Biochemist: The target is a bacterial two-component response regulator: MNPKIMIVDDDQKLCDLYRAVFTAQGYKVCVAQNGEEALTKVTEEKPDLVLLDIMMPNIHGLHILDIMKATPEVSNTKIIMLTALSDEQTKEKAMAYGATDFIVKSETTMGEVLERVQKALTRG

The starting binder is a nanobody: QVQLQESGGGLVQAGGSLRLSCKASGIILSKVFNTWYRQAPGKERELVALILNERMRYTVDSVKGRFTISRDNVQNTVYLEMNNLKPEDTAVYYCNARDGRRGLSYWGQGTQVTVSS

Predicted structure:
């Protein structure tokens, strides 16, 4: 019924903020604070879209993206990178690995993030 | 009570093969993430491979096509098969098991792999 968004970021306060914002917009929301949790939950929760940070302990977000796209059960899940990293090489690698979009936190308002998520979900 | 015991390291010539094993007790590996990391002298520990189940396995680009991770659930052992070894693969290899549900992480003591040119 309502689209489900998974938020993957090791910053708990940021996850709480995004949960509150997306829930207020009518989305179902689940959260993972590390890569292992994200990989486990993505198969259980089957989210329609994942907002994925890159800089996390143990398993880097680019590895998480690569794993999800290589895993048939979840390879079609839409993944938007939402990260503090802004360098062009990181963005190019993410897009080559199959990310739907790449959002730099410091350059993007919450309203713009919401618009990009809505756009990604409606374009199939 | 959880113990991870790596074995199978050693000295091998470039182009050779090794099979690392990580046998676990006190934890069921099939219910947690199993990861191999490595650390060369003077360098940071880096991810090599991980397995959650048969449908979710991963090796990093630098070893893709050469290394394969697998698990034997009956023996509660995870393996790293390393083929076409290169001197840059020289490192201490660590097995890690992570129970994401409980937030707990367990490490073995490591096994040395040395690849001579």
């Amino acid at each position: 019924m309502n689209p489900k968004i998974m938020i993957v970021d090791d910053d708990q306060k940021l996850c709480d903020l995004y949960r509150a914002v997306f829930t207020a917009q009518g989305y179902k929301v689940c959260v993972a604070q590390n890569g292992e949790e994200a990989l486990t939950k993505v198969t259980e929760e089957k989210p329609d879209l994942v907002l994925l940070d890159i800089m996390m302990p143990n398993i880097h977000g680019l590895h998480i993206l690569d794993i999800m796209k290589a895993t048939p059960e979840v390879s079609n899940t839409k993944i938007i990178m939402l990260t503090a990293l802004s360098d062009e090489q990181t963005k190019e690698k993410a897009m080559a690995y199959g990310a739907t979009d790449f959002i730099v936190k410091s350059e993007t308002t919450m309203g713009e993030v919401l618009e990009r998520v809505q756009k990604a979900l409606t374009r199939g | 009570q959880v113990q991870l015991q790596e074995s199978g390291g050693g000295l091998v010539q470039a182009g050779g093969s090794l099979r690392l094993s990580c046998k676990a007790s006190g934890i069921i590996l099939s219910k947690v993430f199993n990861t191999w990391y490595r650390q060369a002298p003077g360098k940071e520990r880096e991810l090599v491979a991980l397995i959650l189940n048969e449908r979710m396995r991963y090796t990093v680009d630098s070893v893709k096509g050469r290394f394969t991770i697998s698990r034997d659930n009956v023996q509660n052992t995870v393996y790293l098969e390393m083929n076409n070894l290169k001197p840059e693969d020289t490192a201490v290899y660590y097995c890690n098991a992570r129970d994401g549900r409980r937030g707990l992480s367990y490490w073995g003591q490591g096994t040395q792999v040395t690849v001579s040119s």

Where do they meet?

Structural biologist: On a mostly helical target surface, where hydrophobic Leu39, Ile59 and Ile67 lie alongside polar Thr40 and His63 and acidic Glu36, Glu37, Glu44, Asp66 and Glu73. The nanobody uses all three CDR loops and some framework. Its numbering is sequential and follows no antibody scheme. All structures and outcomes here are computed predictions, and real binding may differ.

Biochemist: The first round changes the binder's leucine 50 to serine. What happens?

Structural biologist: Leu50, in CDR2, rests against the target's Ile59 and Ile67. The mutation is predicted to be damaging, so the starting design remains the parent, meaning the best so far. The variant has no reliable placement, perhaps because small, polar serine leaves those hydrophobic side chains poorly covered.

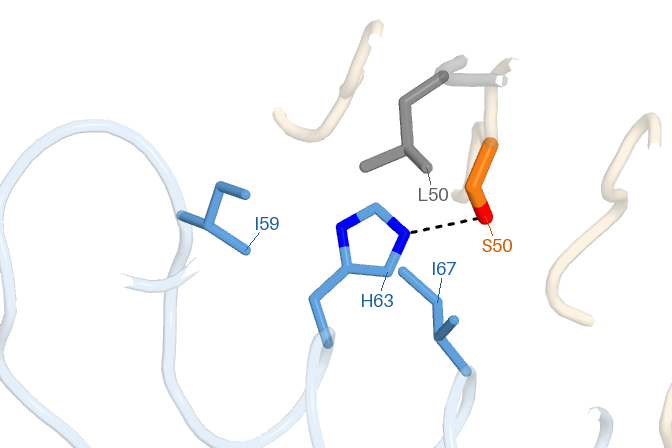
Leucine 50 to serine, with the old side chain gray, the new one orange, and target Ile59, His63 and Ile67 blue. In every panel, a dashed line is a polar contact in that particular model; some don't hold up in repeat predictions, and the text doesn't count them.

Biochemist: What about tyrosine 58 to leucine?

Structural biologist: Tyr58, also in CDR2, lies against the target's His63, Asp66 and Ile67 and hydrogen bonds to the first two. Leucine is predicted to be damaging. Its contacts are uncertain, but its side chain cannot make those hydrogen bonds, which probably matters.

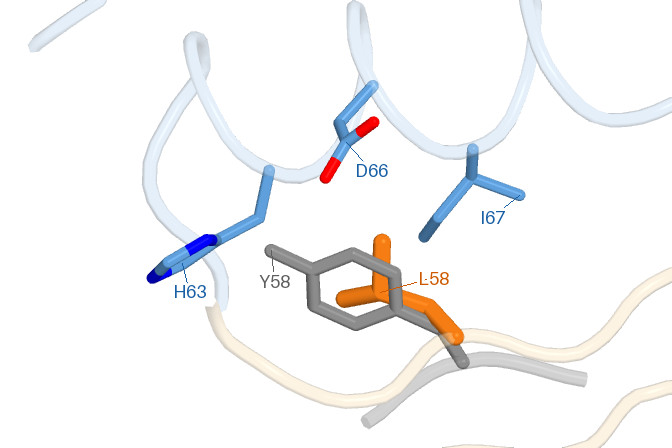
Tyrosine 58 to leucine, beside target His63, Asp66 and Ile67.

Biochemist: And leucine 50 to isoleucine?

Structural biologist: This swaps the residue touching target Ile59 and Ile67 for its isomer, and is predicted to be damaging. No dependable complex emerges. Isoleucine branches closer to the backbone, so shape may count here as well as hydrophobicity.

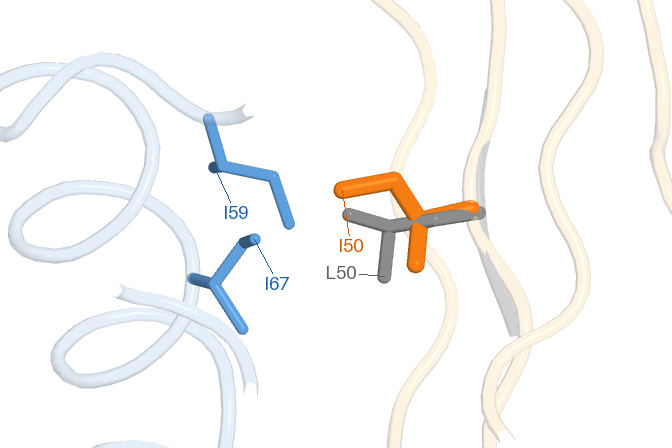
Leucine 50 to isoleucine, near target Ile59 and Ile67.

Biochemist: In CDR3, how does arginine 98 to asparagine fare?

Structural biologist: Arg98 contacts the target's Glu36 and forms a salt bridge with it. The mutation is predicted to be advantageous, and this variant becomes the parent. Asn98 still touches Glu36, while the binder's framework Tyr37 gains contact with target Asn58. A shorter polar residue may let the surfaces settle together well enough to outweigh the lost salt bridge.

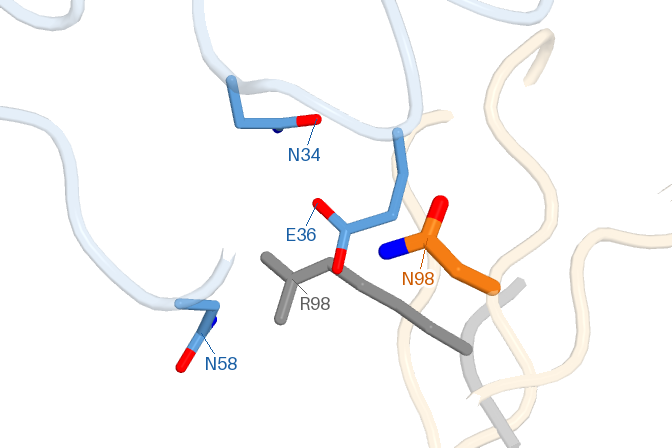
Arginine 98 to asparagine, with target Asn34, Glu36 and Asn58.

Biochemist: On that parent, what does tyrosine 58 to methionine do?

Structural biologist: Tyr58 still meets target His63, Asp66 and Ile67, with a hydrogen bond to Asp66. Replacing it is predicted to be severely damaging, and the binder's position becomes uncertain. Flexible methionine probably substitutes for neither the flat ring nor its hydroxyl.

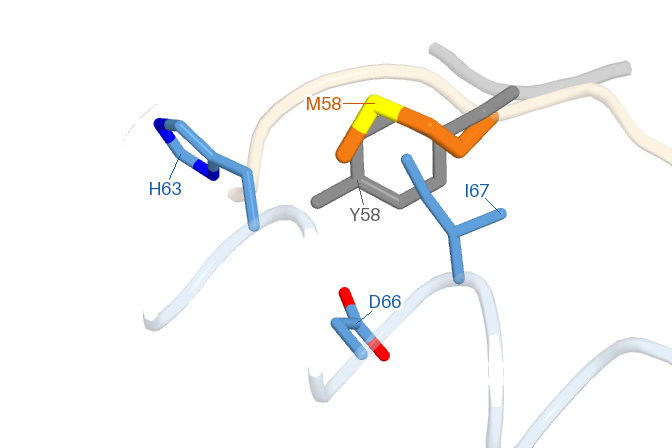
Tyrosine 58 to methionine, beside target His63, Asp66 and Ile67.

Biochemist: How about asparagine 98 to aspartate?

Structural biologist: Asn98 sits against target Glu36. Aspartate there is predicted to be highly damaging. There is no trustworthy pose to inspect, but size hardly changes, so repulsion between the two carboxylates is the likely cause.

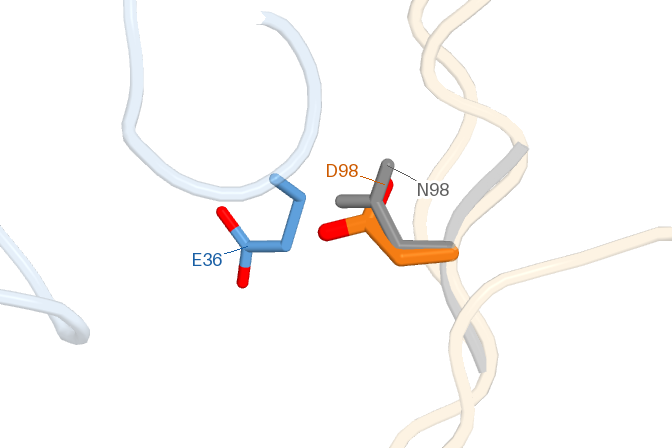
Asparagine 98 to aspartate, overlaid on the parent's pose near target Glu36.

Biochemist: And tyrosine 58 to aspartate?

Structural biologist: This removes the ring lying along target His63, Asp66 and Ile67, and is predicted to be very damaging. The binder cannot be placed with confidence. Aspartate would presumably cover less surface while bringing negative charge toward Asp66.

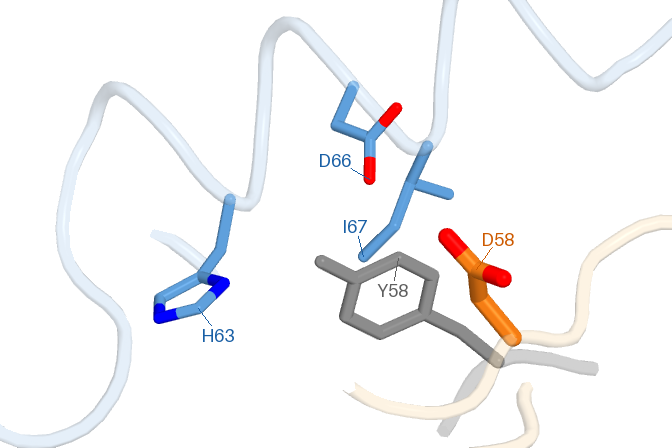
Tyrosine 58 to aspartate, with target His63, Asp66 and Ile67.

Biochemist: What comes of phenylalanine 33 to isoleucine, in CDR1?

Structural biologist: Phe33 touches the target's Glu36 and Leu39. Isoleucine is predicted to be advantageous and joins Asn98 in the parent. It keeps only the Glu36 contact. Meanwhile the binder's Leu50 shifts its packing from target Ile67 to Leu39, and its Met56 regains a contact with target Thr71 seen in the starting design. Removing the bulky ring may give CDR2 room to adjust.

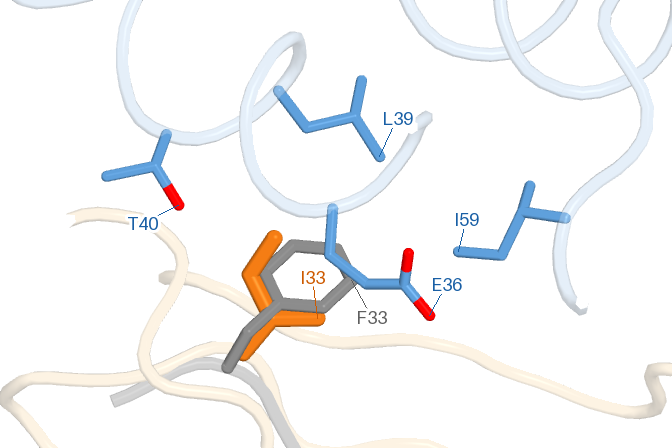
Phenylalanine 33 to isoleucine, with target Glu36, Leu39, Thr40 and Ile59.

Biochemist: The next round takes leucine 52 to tyrosine. What follows?

Structural biologist: Leu52, in CDR2, only grazes target Leu39 and Thr43. The mutation is predicted to be advantageous and is carried forward with Ile33 and Asn98. Tyr52 rests on target Thr40, suggesting that the longer side chain reaches surface that leucine leaves unused.

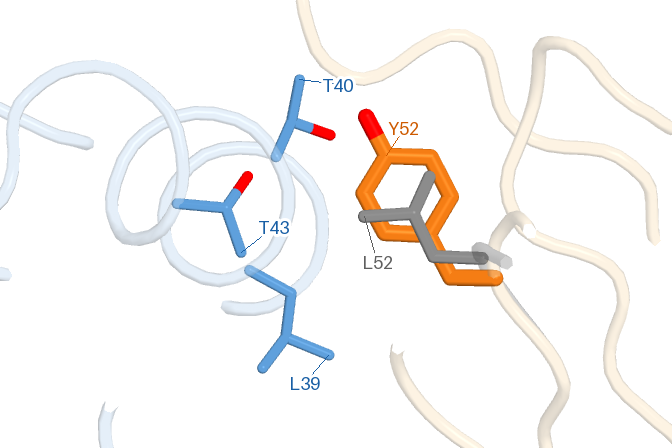
Leucine 52 to tyrosine, near target Leu39, Thr40 and Thr43.

Biochemist: What about leucine 50 to arginine?

Structural biologist: In this parent, Leu50 just brushes target Leu39, Ile59 and Ile67. Arginine is predicted to be severely damaging, leaving no convincing arrangement of the pair. However light the leucine's contacts, a long, charged side chain probably fits badly among those hydrophobic neighbours.

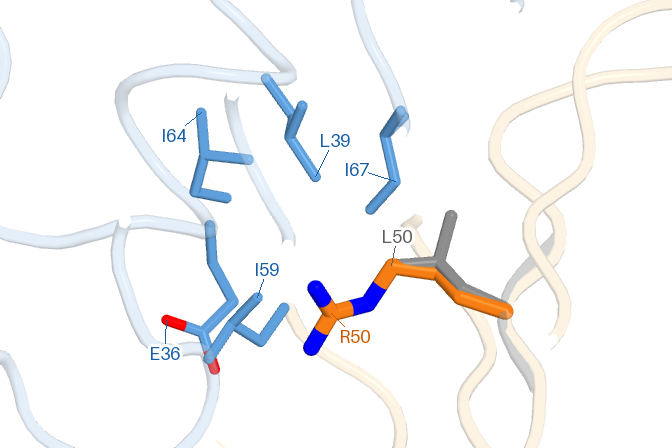
Leucine 50 to arginine, overlaid on the parent's pose with target Glu36, Leu39, Ile59, Ile64 and Ile67.

Biochemist: And glycine 100 to glutamine?

Structural biologist: Gly100, in CDR3, skims target Glu36, Glu37 and Thr40. This mutation is predicted to be damaging. Gln100 makes fuller contact with all three, and the binder's Ile33 also reaches Thr40, so the contacts don't explain the result. The loop may need glycine's backbone freedom.

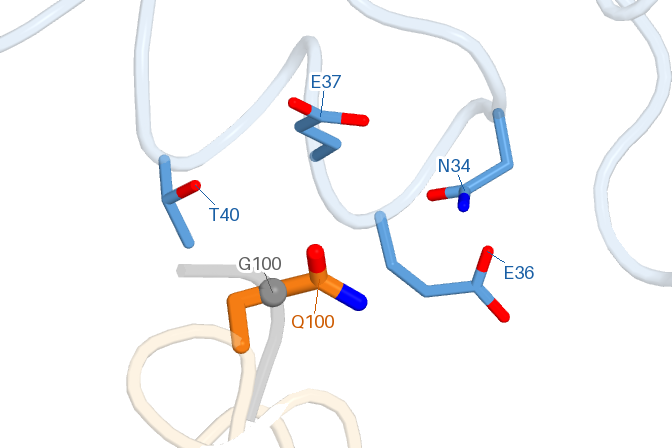
Glycine 100 to glutamine, with target Asn34, Glu36, Glu37 and Thr40.

Biochemist: What does asparagine 98 to arginine do in the current parent?

Structural biologist: Asn98 remains against target Glu36. Restoring the original residue is predicted to be strongly damaging. Arginine touches Glu36, this time without a salt bridge, which supports the idea that the position suits something more compact.

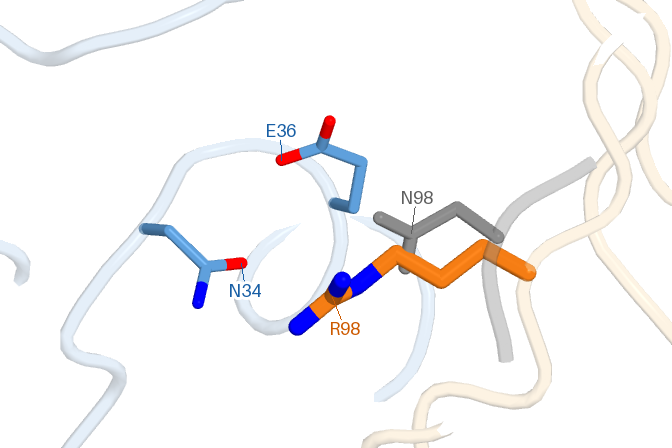
Asparagine 98 to arginine, near target Asn34 and Glu36.

Biochemist: How does tyrosine 52 to glutamate turn out?

Structural biologist: Tyr52 leans on target Thr40. Glutamate is predicted to be very damaging, and the binding geometry is unresolved. It gives up the ring and adds negative charge facing an acidic surface, and either could contribute.

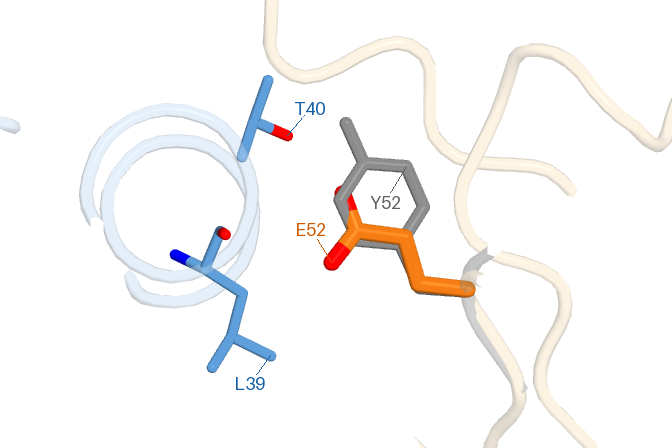
Tyrosine 52 to glutamate, overlaid on the parent's pose near target Leu39 and Thr40.

Biochemist: What of glycine 100 to aspartate?

Structural biologist: Gly100 lies just within reach of target Glu36, Glu37 and Thr40. The change is predicted to be highly damaging, with no reliable complex. Repulsion from the two glutamates plausibly adds to the cost of replacing glycine.

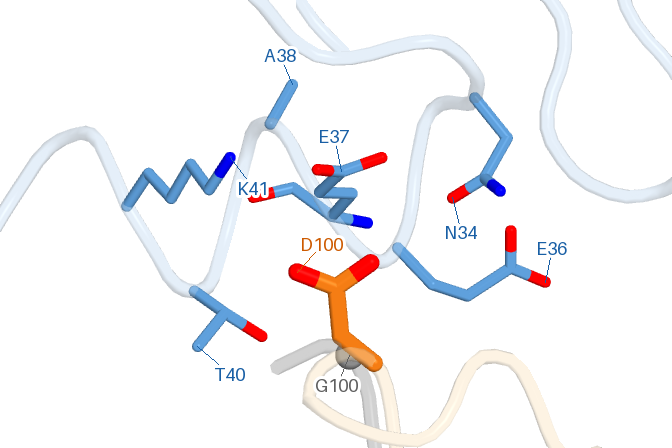
Glycine 100 to aspartate, overlaid on the parent's pose with target residues including Glu36, Glu37 and Thr40.

Biochemist: And leucine 50 to aspartate?

Structural biologist: Leu50 still has its glancing contacts with target Leu39, Ile59 and Ile67. Aspartate is predicted to be severely damaging, and where the binder would sit is unclear. A carboxylate there would likely shed water without gaining a polar partner.

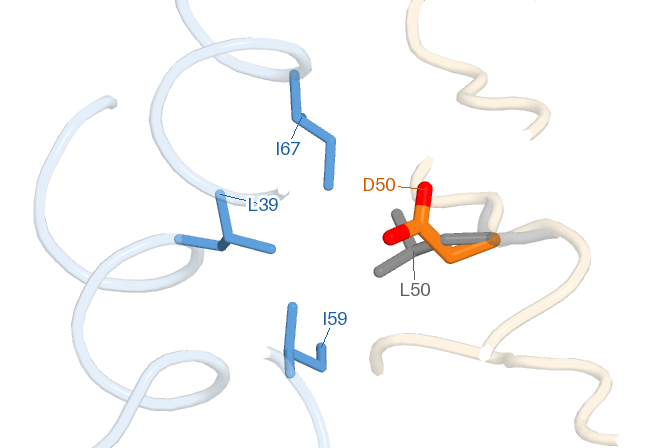
Leucine 50 to aspartate, overlaid on the parent's pose near target Leu39, Ile59 and Ile67.

Biochemist: What happens with asparagine 98 to leucine?

Structural biologist: Asn98's partner is again target Glu36. Leucine is predicted to be strongly damaging. It keeps that contact, but the binder's framework Val60 loses its contact with target His63. Since leucine is only somewhat larger, asparagine's polarity probably matters along with its size.

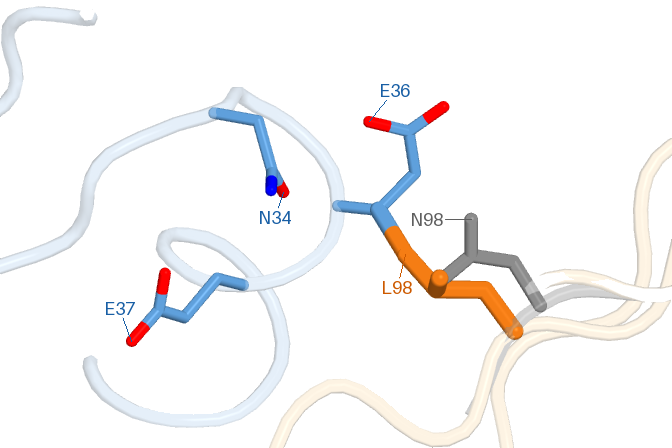
Asparagine 98 to leucine, with target Asn34, Glu36 and Glu37.

Biochemist: Which design comes out best overall?

Structural biologist: The one combining arginine 98 to asparagine, phenylalanine 33 to isoleucine and leucine 52 to tyrosine. Together these are predicted to be highly advantageous over the start, and the interface is modelled with confidence.

Its sequence is: QVQLQESGGGLVQAGGSLRLSCKASGIILSKVINTWYRQAPGKERELVALIYNERMRYTVDSVKGRFTISRDNVQNTVYLEMNNLKPEDTAVYYCNANDGRRGLSYWGQGTQVTVSS

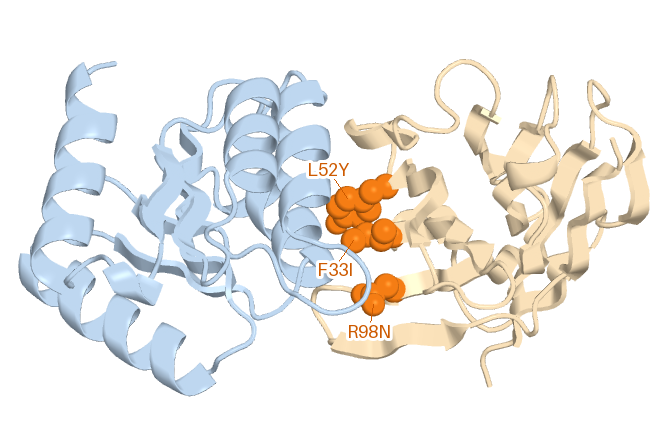
The final complex, with the target pale blue, the binder pale orange and the mutated side chains Ile33, Tyr52 and Asn98 as orange spheres.

Biochemist: So what does this target want from a binder?

Structural biologist: The predictions favor an interface built around CDR2. Tyr58 supplies a ring and hydrogen bonding at the target's His63, Asp66 and Ile67, and Tyr52 reaches target Thr40. Position 50 favors leucine beside the hydrophobic patch, even over isoleucine. Around target Glu36, the preference is for compact, uncharged binder residues: isoleucine at 33, polar asparagine at 98 and glycine at 100.

Other contacts are untested by mutation. The binder's Met56 covers target Leu39, Ile67 and Thr71, its Arg55 meets Glu73, and its Arg101 forms a salt bridge with Glu44. In the framework, Tyr37 touches target Asn58, Leu47 and Val60 touch His63, and Asp61 hydrogen bonds to Tyr97 despite lying near the target's Asp66.

Above all, the predictions argue against adding acidic residues, which are very damaging at 50, 52, 58, 98 and 100. Positive charge is no automatic remedy, since arginine is disfavored at both 50 and 98. They also discourage giving up Tyr58, putting leucine at 98, or enlarging Gly100 merely to add contacts.